The target is demethyldecarbamoylnovobiocin O-methyltransferase from Mycobacterium simulans.

Target sequence: MFNDVRPFTLTSKSMAFALYQAVNYIVANDISGAIVECGVAGGGSMMLAATTLLARDRRDRDLFLFDTFDWSFENPTYHDGFAGTPDRLARTPGSNTQPQGVGVNDVAARMATTGYPTRQIRLVRGMVQDTLAVTDTGDVAILRLDTDFYESTLCELETLYPRLVPGGVLILDDYGKLKGATAAADEYFAHCQDPPLLHRIETQGRIATKPTPRAPAT

Starting binder: MDDRIYIATMTPEKSAFIAELAELVEDGEMPEEVFLRIGRNILDAPSDEEARRIFEEQLARFRRESA

This is the structural model for those sequences.
């Protein structure tokens, strides 16, 4: 049902517009760094990022796409489920098997159709709990998180948010909809010295600019 | 010239090699920068057999250079 046909575009117009605005913002303000997405599905968001960069005559940023690329989901924890209910069935690993040839190679082909420099498009296949620790993204200008679950979202924040540059953009696709992703973000930022202001995109989803630290550590 | 999109893939065997290196970082034997370099080379290996060769050779080199 949810996995039968993943759109090649974002899940909603508001989420697409948030990413489009974030890309224009980092270009206009010369915010350095890669664009990183965790949870890319069919590649629609990163295709939008690539085409937006090209429309601004920019082709010098690395694009990192982290996904299992095979519809594998991590096991839910007690944090997971839809907000307001203890229902853990909403994110059962997909019963739909992807057709042969769909997955990482299909997303790579879709990304190539944008015309963005292919050597700067980096697909990292595997569970983020395994891949993030050994993948050097460099500095990050836009970090988009869409892996749904508590453990993956917390891992992504712990590993990648420190790489997000001050003034860079964080987009949380599932905040307010999925309990696990919401809990992970809330826990992470509760311990953050300068937590960002999470602006609502619509009924769910958040966008923020990473603040500049106020009092540098020693 | 290589004009293909870069793809890195984790496997159970590569994960086991990386986990062994992570223990060395936790024990203070290996600097994090060395761990990331060797781990990246393991991840980029085209096969588990090549990943094993990289793991064994590069760990041995690190230990010789750190002695």
């Amino acid at each position: 049902m949810f996995n039968d046909v993943r759109p090649f575009t974002l899940t909603s117009k508001s989420m697409a517009f948030a990413l489009y605005q974030a890309v224009n913002y980092i270009v206009a303000n010369d915010i350095s760094g890669a664009i990183v997405e965790c949870g890319v599905a069919g590649g629609g968001s990163m295709m939008l990022a690539a085409t937006t960069l090209l429309a601004r005559d920019r082709r010098d940023r690395d694009l990192f796409l982290f996904d299992t690329f095979d519809w594998s989901f991590e096991n839910p924890t007690y944090h997971d489920g839809f907000a307001g209910t203890p229902d853990r069935l909403a994110r059962t690993p997909g019963s739909n098997t992807q057709p042969q040839g769909v997955g990482v190679n299909d997303v790579a082909a879709r990304m190539a159709t944008t015309g963005y420099p292919t050597r700067q498009i980096r697909l990292v296949r595997g569970m983020v709990q395994d891949t993030l620790a050994v993948t050097d993204t460099g500095d990050v200008a836009i970090l988009r998180l869409d892996t749904d679950f508590y453990e993956s979202t917390l891992c992504e924040l712990e590993t990648l948010y420190p790489r997000l540059v001050p003034g860079g953009v964080l987009i949380l696709d599932d905040y307010g909809k999925l309990k696990g992703a919401t809990a992970a973000a809330d826990e992470y930022f509760a311990h953050c010295q300068d937590p960002p202001l999470l602006h609502r995109i619509e009924t769910q989803g958040r966008i923020a600019t990473k603040p500049t630290p106020r009092a540098p550590a020693t | 010239m290589d004009d293909r999109i870069y793809i890195a893939t984790m496997t159970p065997e590569k994960s086991a090699f990386i986990a062994e290196l992570a223990e060395l970082v936790e024990d203070g034997e290996m600097p994090e920068e060395v761990f990331l370099r060797i781990g990246r080379n393991i991840l980029d290996a085209p096969s588990d057999e090549e990943a094993r060769r990289i793991f064994e050779e590069q760990l041995a080199r690190f230990r010789r250079e750190s002695a």

All structures and binding effects described here are computed predictions, not measurements.

## Step 1: Gly39

Problem: Could Gly39→Tyr give the binder a tighter hold on the target?

Solution: No, a looser hold is predicted than for the reference, the best design so far. Gly39, in the binder's second helix, only grazes target Val134. Tyrosine rests against that valine and hydrogen-bonds to the target's Asp130 backbone, but binder Met10 loses contact with target Thr131. The bulky ring may disturb the neighbouring fit.

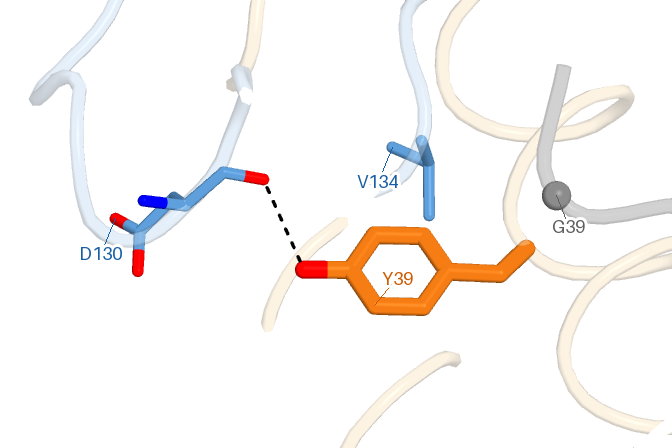
Gly39→Tyr beside target Asp130 and Val134, with the old residue gray, the new one orange and target residues blue. Dashes in these pictures mark polar contacts in a single prediction; the text counts only contacts that most of the models share.

## Step 2: Tyr6

Problem: Assume Tyr6→Asp were introduced. Is binding predicted to drop?

Solution: Yes, sharply. Tyr6 lies in the binder's strand, pairing through its backbone with target Ile121 and Leu123 and leaning on target Arg122. Aspartate yields no reliable bound model, although its charge might seem to suit the arginine.

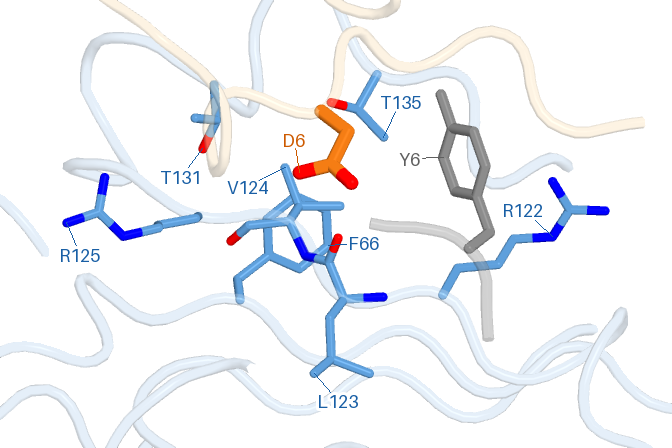
Tyr6→Asp, laid onto the earlier pose, near target Arg122, Leu123 and Val124.

## Step 3: Asp3

Problem: Give a verdict on Asp3→Glu: tighter, looser or the same predicted binding?

Solution: About the same. Binder loop residue Asp3 hydrogen-bonds through its backbone to target Thr118, whereas the longer glutamate only brushes it. That bond seems to matter little, and the reference stays.

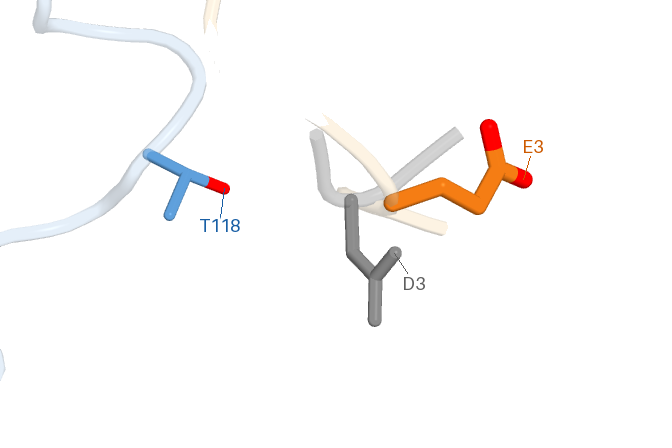
Asp3→Glu beside target Thr118.

## Step 4: Tyr6

Problem: Could Tyr6→Met tighten the predicted hold?

Solution: No, it is far looser. Flexible methionine replaces the ring lying against target Arg122, and no dependable complex emerges. The contacts do not explain why, since methionine could in principle keep the backbone pairing.

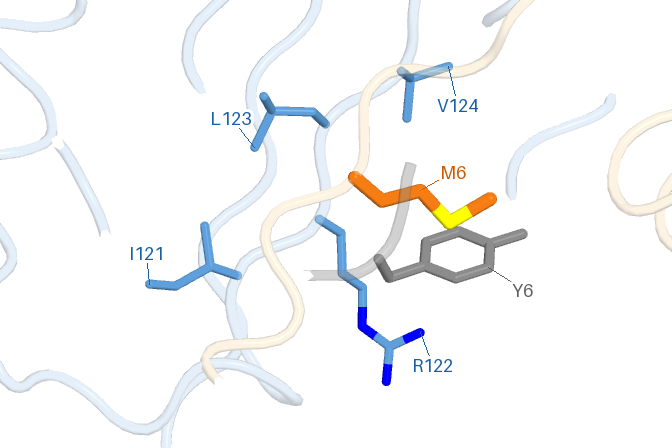
Tyr6→Met, laid onto the earlier pose, beside target Ile121 through Val124.

## Step 5: Leu43

Problem: Suppose Leu43→Gln is introduced. Is binding expected to drop?

Solution: No, it is predicted to rise. Leu43, in the binder's second helix, sits against target Val134. Glutamine keeps that contact and adds a hydrogen bond to target Thr135, so it seems to suit a spot where nonpolar and polar surfaces meet. This design becomes the reference.

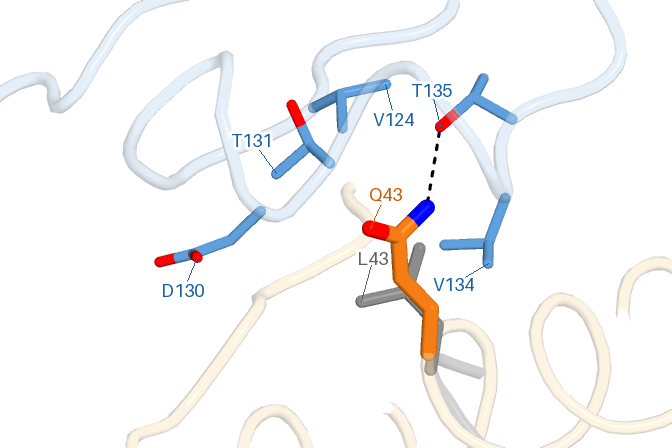
Leu43→Gln near target Thr131, Val134 and Thr135.

## Step 6: Ala8 and Gly39

Problem: Is predicted binding tighter, looser or the same with Ala8→Val and Gly39→Ala?

Solution: Looser. Valine keeps the binder strand's backbone bonds to target Leu123 and Arg125. Alanine presses more closely than glycine on target Val134, but binder Ile18 and Phe35 lose touch with it. The added methyl may hold them away, though either mutation could be responsible.

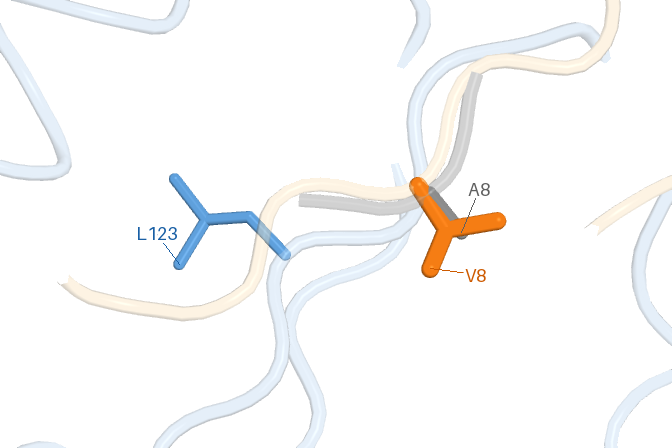
Ala8→Val beside target Leu123.

## Step 7: Ile7 and Met10

Problem: Could Ile7→Met with Met10→His strengthen the modelled grip?

Solution: No, it weakens greatly. Ile7, in the binder's strand, nestles against target Val104 and Leu123. Met10, in the following loop, bonds backbone to backbone with target Arg125 and lies against target Asp130 and Thr131. The variant has no convincing placement, and the mutations' effects cannot be separated.

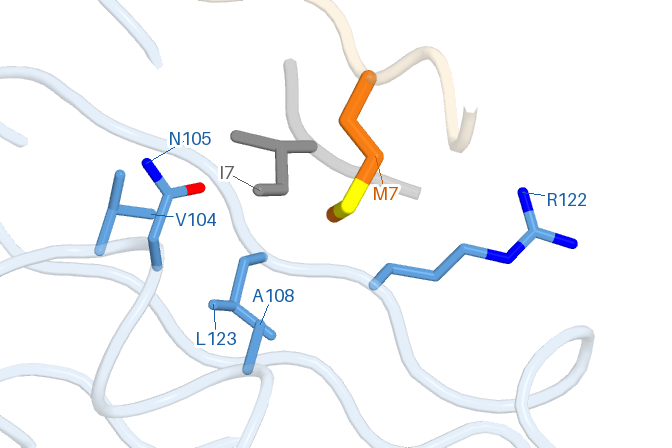
Ile7→Met, laid onto the earlier pose, near target Val104, Ala108 and Leu123.

## Step 8: Met10 and Arg40

Problem: Assume Met10→Asn and Arg40→Ala are made together. Does predicted binding fall?

Solution: Yes, steeply. Short, polar asparagine replaces the methionine covering target Asp130 and Thr131. Alanine removes an arginine in the binder's second helix that merely skims target Val134 and Asp136. The resulting pose is too uncertain to interpret. Met10 changes in both this step and the previous one, which suggests its importance without isolating it.

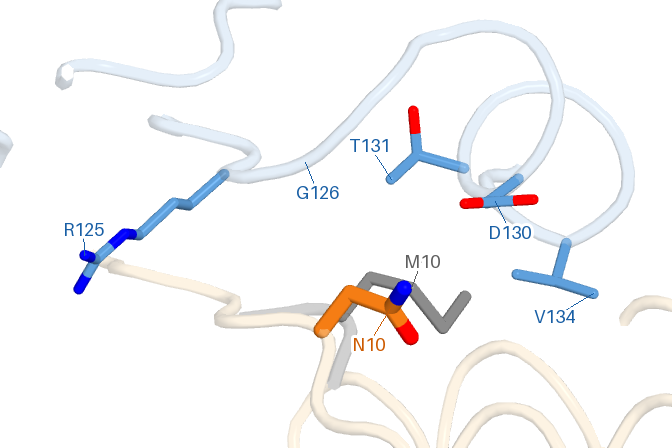
Met10→Asn near target Arg125, Asp130 and Thr131.

## Step 9: Tyr6 and Leu36

Problem: Give a verdict on Tyr6→Gln with Leu36→Ala: tighter, looser or the same?

Solution: Tighter, by prediction. Glutamine retains the backbone bond to target Leu123 that tyrosine makes in the current reference. In the binder's second helix, Leu36 grazes target Ala133, while alanine grazes target Val134 too. These small differences do not explain the gain or show which mutation supplies it. Both enter the reference.

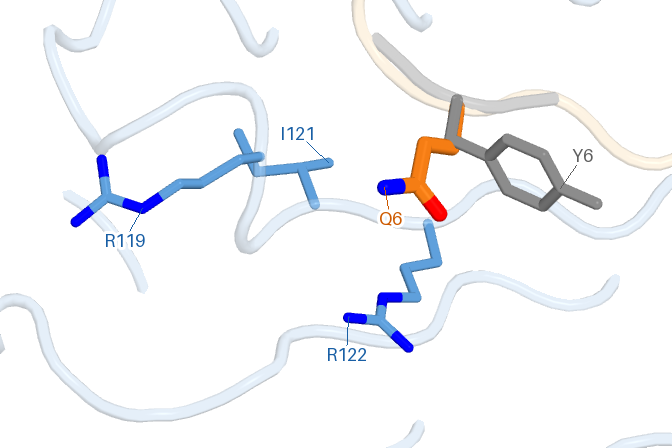
Tyr6→Gln near target Arg119, Ile121 and Arg122.

## Step 10: Ile5

Problem: Could Ile5→Pro give a firmer hold?

Solution: No, a much looser one is predicted. Ile5, just before the binder's strand, fills a largely nonpolar patch of target Ala108, Met111, Ala112, Thr118 and Ile121. Proline no longer reaches Met111 or Ala112, and binder Gln43 loses a contact with target Thr131. New hydrogen bonds, from binder Gln6 to target Arg119 and Arg122 and from binder Ser15 to target Asp130, apparently cannot make up for the lost packing.

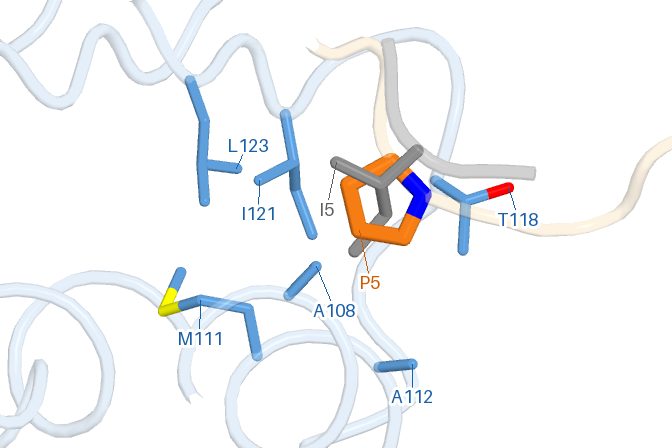
Ile5→Pro among target Ala108, Met111, Ala112, Thr118 and Ile121.

## Step 11: Phe35

Problem: If Phe35→Ile is introduced, is binding predicted to drop?

Solution: Yes, it drops. Phe35 extends from the binder's second helix onto target Val134, which isoleucine scarcely reaches. Both are hydrophobic, so size and shape probably make the difference.

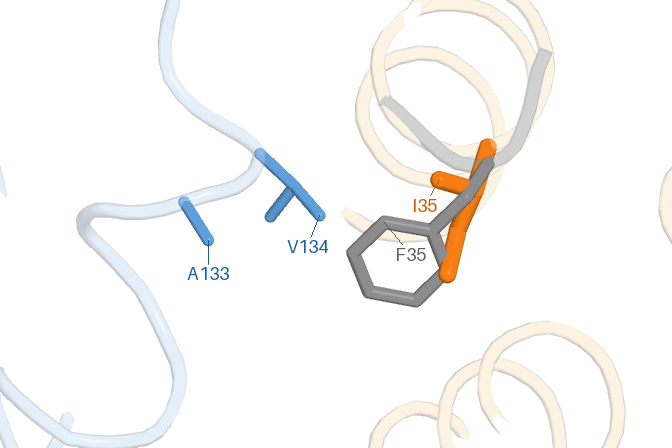
Phe35→Ile near target Ala133 and Val134.

## Step 12: Gln6 and Ala8

Problem: Do Gln6→Gly and Ala8→Thr make predicted binding tighter, looser or the same?

Solution: Much the same. Glycine keeps the backbone bond to target Leu123 and adds one to target Ile121. Threonine preserves the pairing with target Leu123 and Arg125, while binder Gln43 slips off target Thr131. These strand positions seem to bind mainly through their backbones. The reference is unchanged.

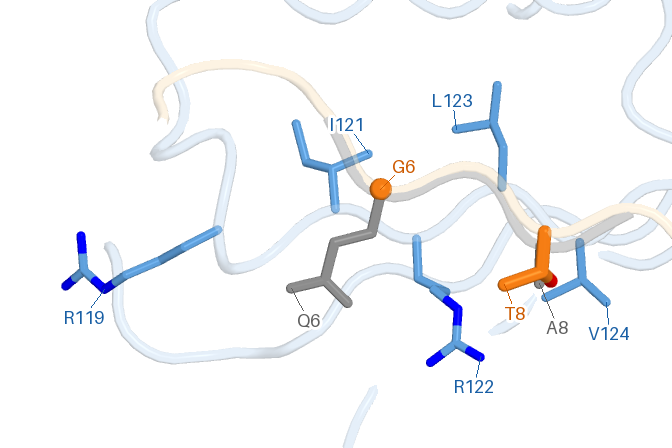
Gln6→Gly and Ala8→Thr along target Ile121 through Val124.

## Step 13: Ile5 and Gly39

Problem: Could Ile5→Val with Gly39→Tyr improve the computed hold?

Solution: No, it becomes far looser, and the binder finds no trustworthy position. Valine offers less side chain to the target patch around Met111, and tyrosine again adds bulk beside target Val134. Either or both may be to blame.

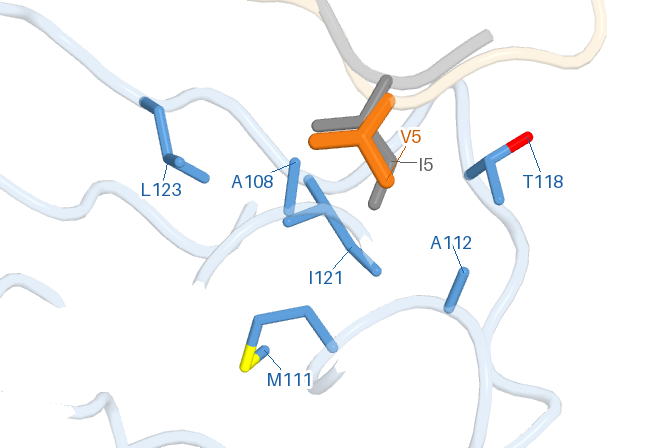
Ile5→Val near target Ala108, Met111, Ala112 and Ile121.

## Step 14: Ala8

Problem: Assume Ala8→Ser is introduced. Is binding expected to weaken?

Solution: No, it is predicted to stay about level. Serine keeps alanine's backbone bonds to target Leu123 and Arg125, and its hydroxyl finds no new partner on the target. The reference keeps alanine.

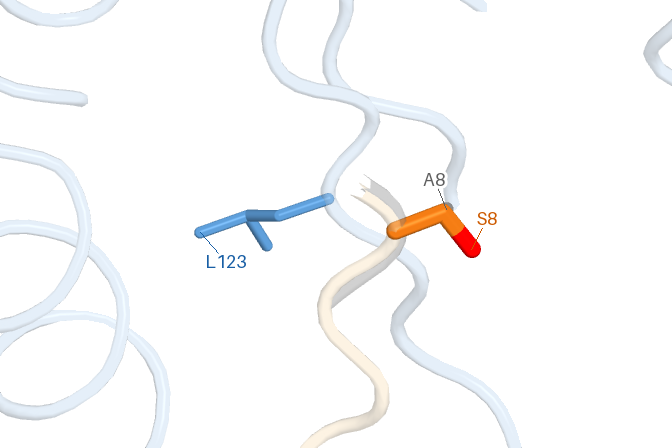
Ala8→Ser beside target Leu123.

## Step 15: Arg40

Problem: What is the verdict on Arg40→Gln: tighter, looser or the same?

Solution: Tighter, in the model. Arginine only skims target Val134 and Asp136, whereas glutamine settles against Asp136 and hydrogen-bonds to its backbone. A well-placed neutral amide seems to serve better than a loosely placed opposite charge. The mutation joins the reference.

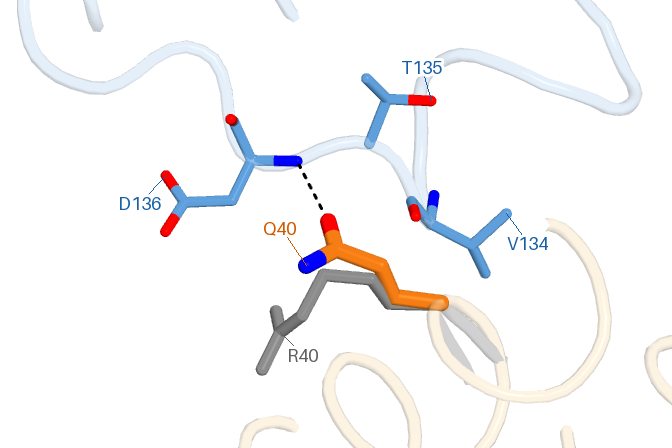
Arg40→Gln near target Val134, Thr135 and Asp136.

## Step 16: Gly39

Problem: Could Gly39→Ala alone give a tighter hold?

Solution: No, the predicted hold is far looser. Alanine bears on target Val134, which glycine hardly meets, so added contact does not explain the loss. Every replacement tried here fares worse, suggesting that the binder's helix needs glycine to approach closely.

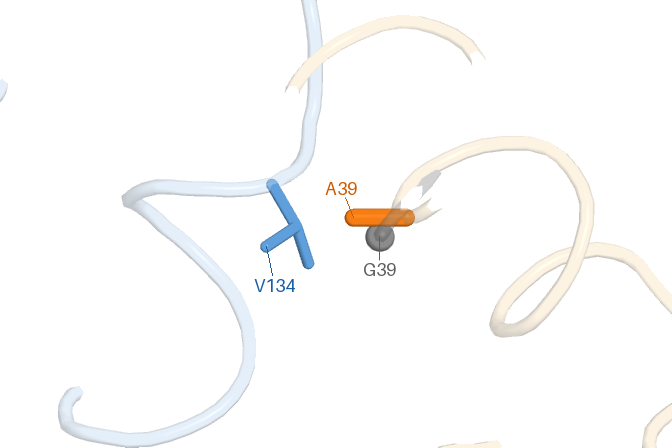
Gly39→Ala beside target Val134.

## What the target wants

The best design overall carries Tyr6→Gln, Leu36→Ala, Arg40→Gln and Leu43→Gln. It has a confidently modelled interface and is predicted to bind far better than the start.

Final binder: MDDRIQIATMTPEKSAFIAELAELVEDGEMPEEVFARIGQNIQDAPSDEEARRIFEEQLARFRRESA

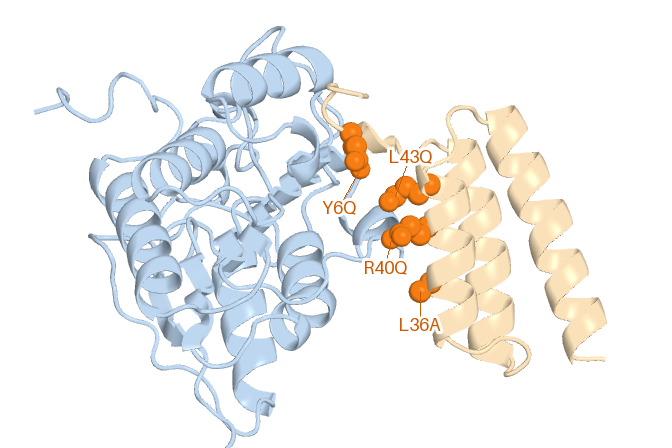
The final complex, with the target pale blue, the binder pale orange and side chains that differ from the start as orange spheres.

The predictions favor a binder whose residues 6, 8 and 10 pair through their backbones with target Ile121, Leu123 and Arg125. Binder position 8 accepts alanine or serine. Position 6 accommodates tyrosine and, alongside other mutations, glutamine or glycine, but aspartate and methionine fare badly.

Around the strand, they favor hydrophobic side chains: binder Ile5 in the target's Met111 patch and, less certainly, binder Ile7 on target Val104 and binder Met10 on target Thr131. Target Val134 is best covered by binder Ile18 and Phe35, with glycine at binder position 39 leaving room. Nearby, glutamines at binder positions 40 and 43 supply hydrogen bonds to target Asp136 and Thr135. The predictions argue against shortening Ile5, shrinking Phe35 or enlarging Gly39.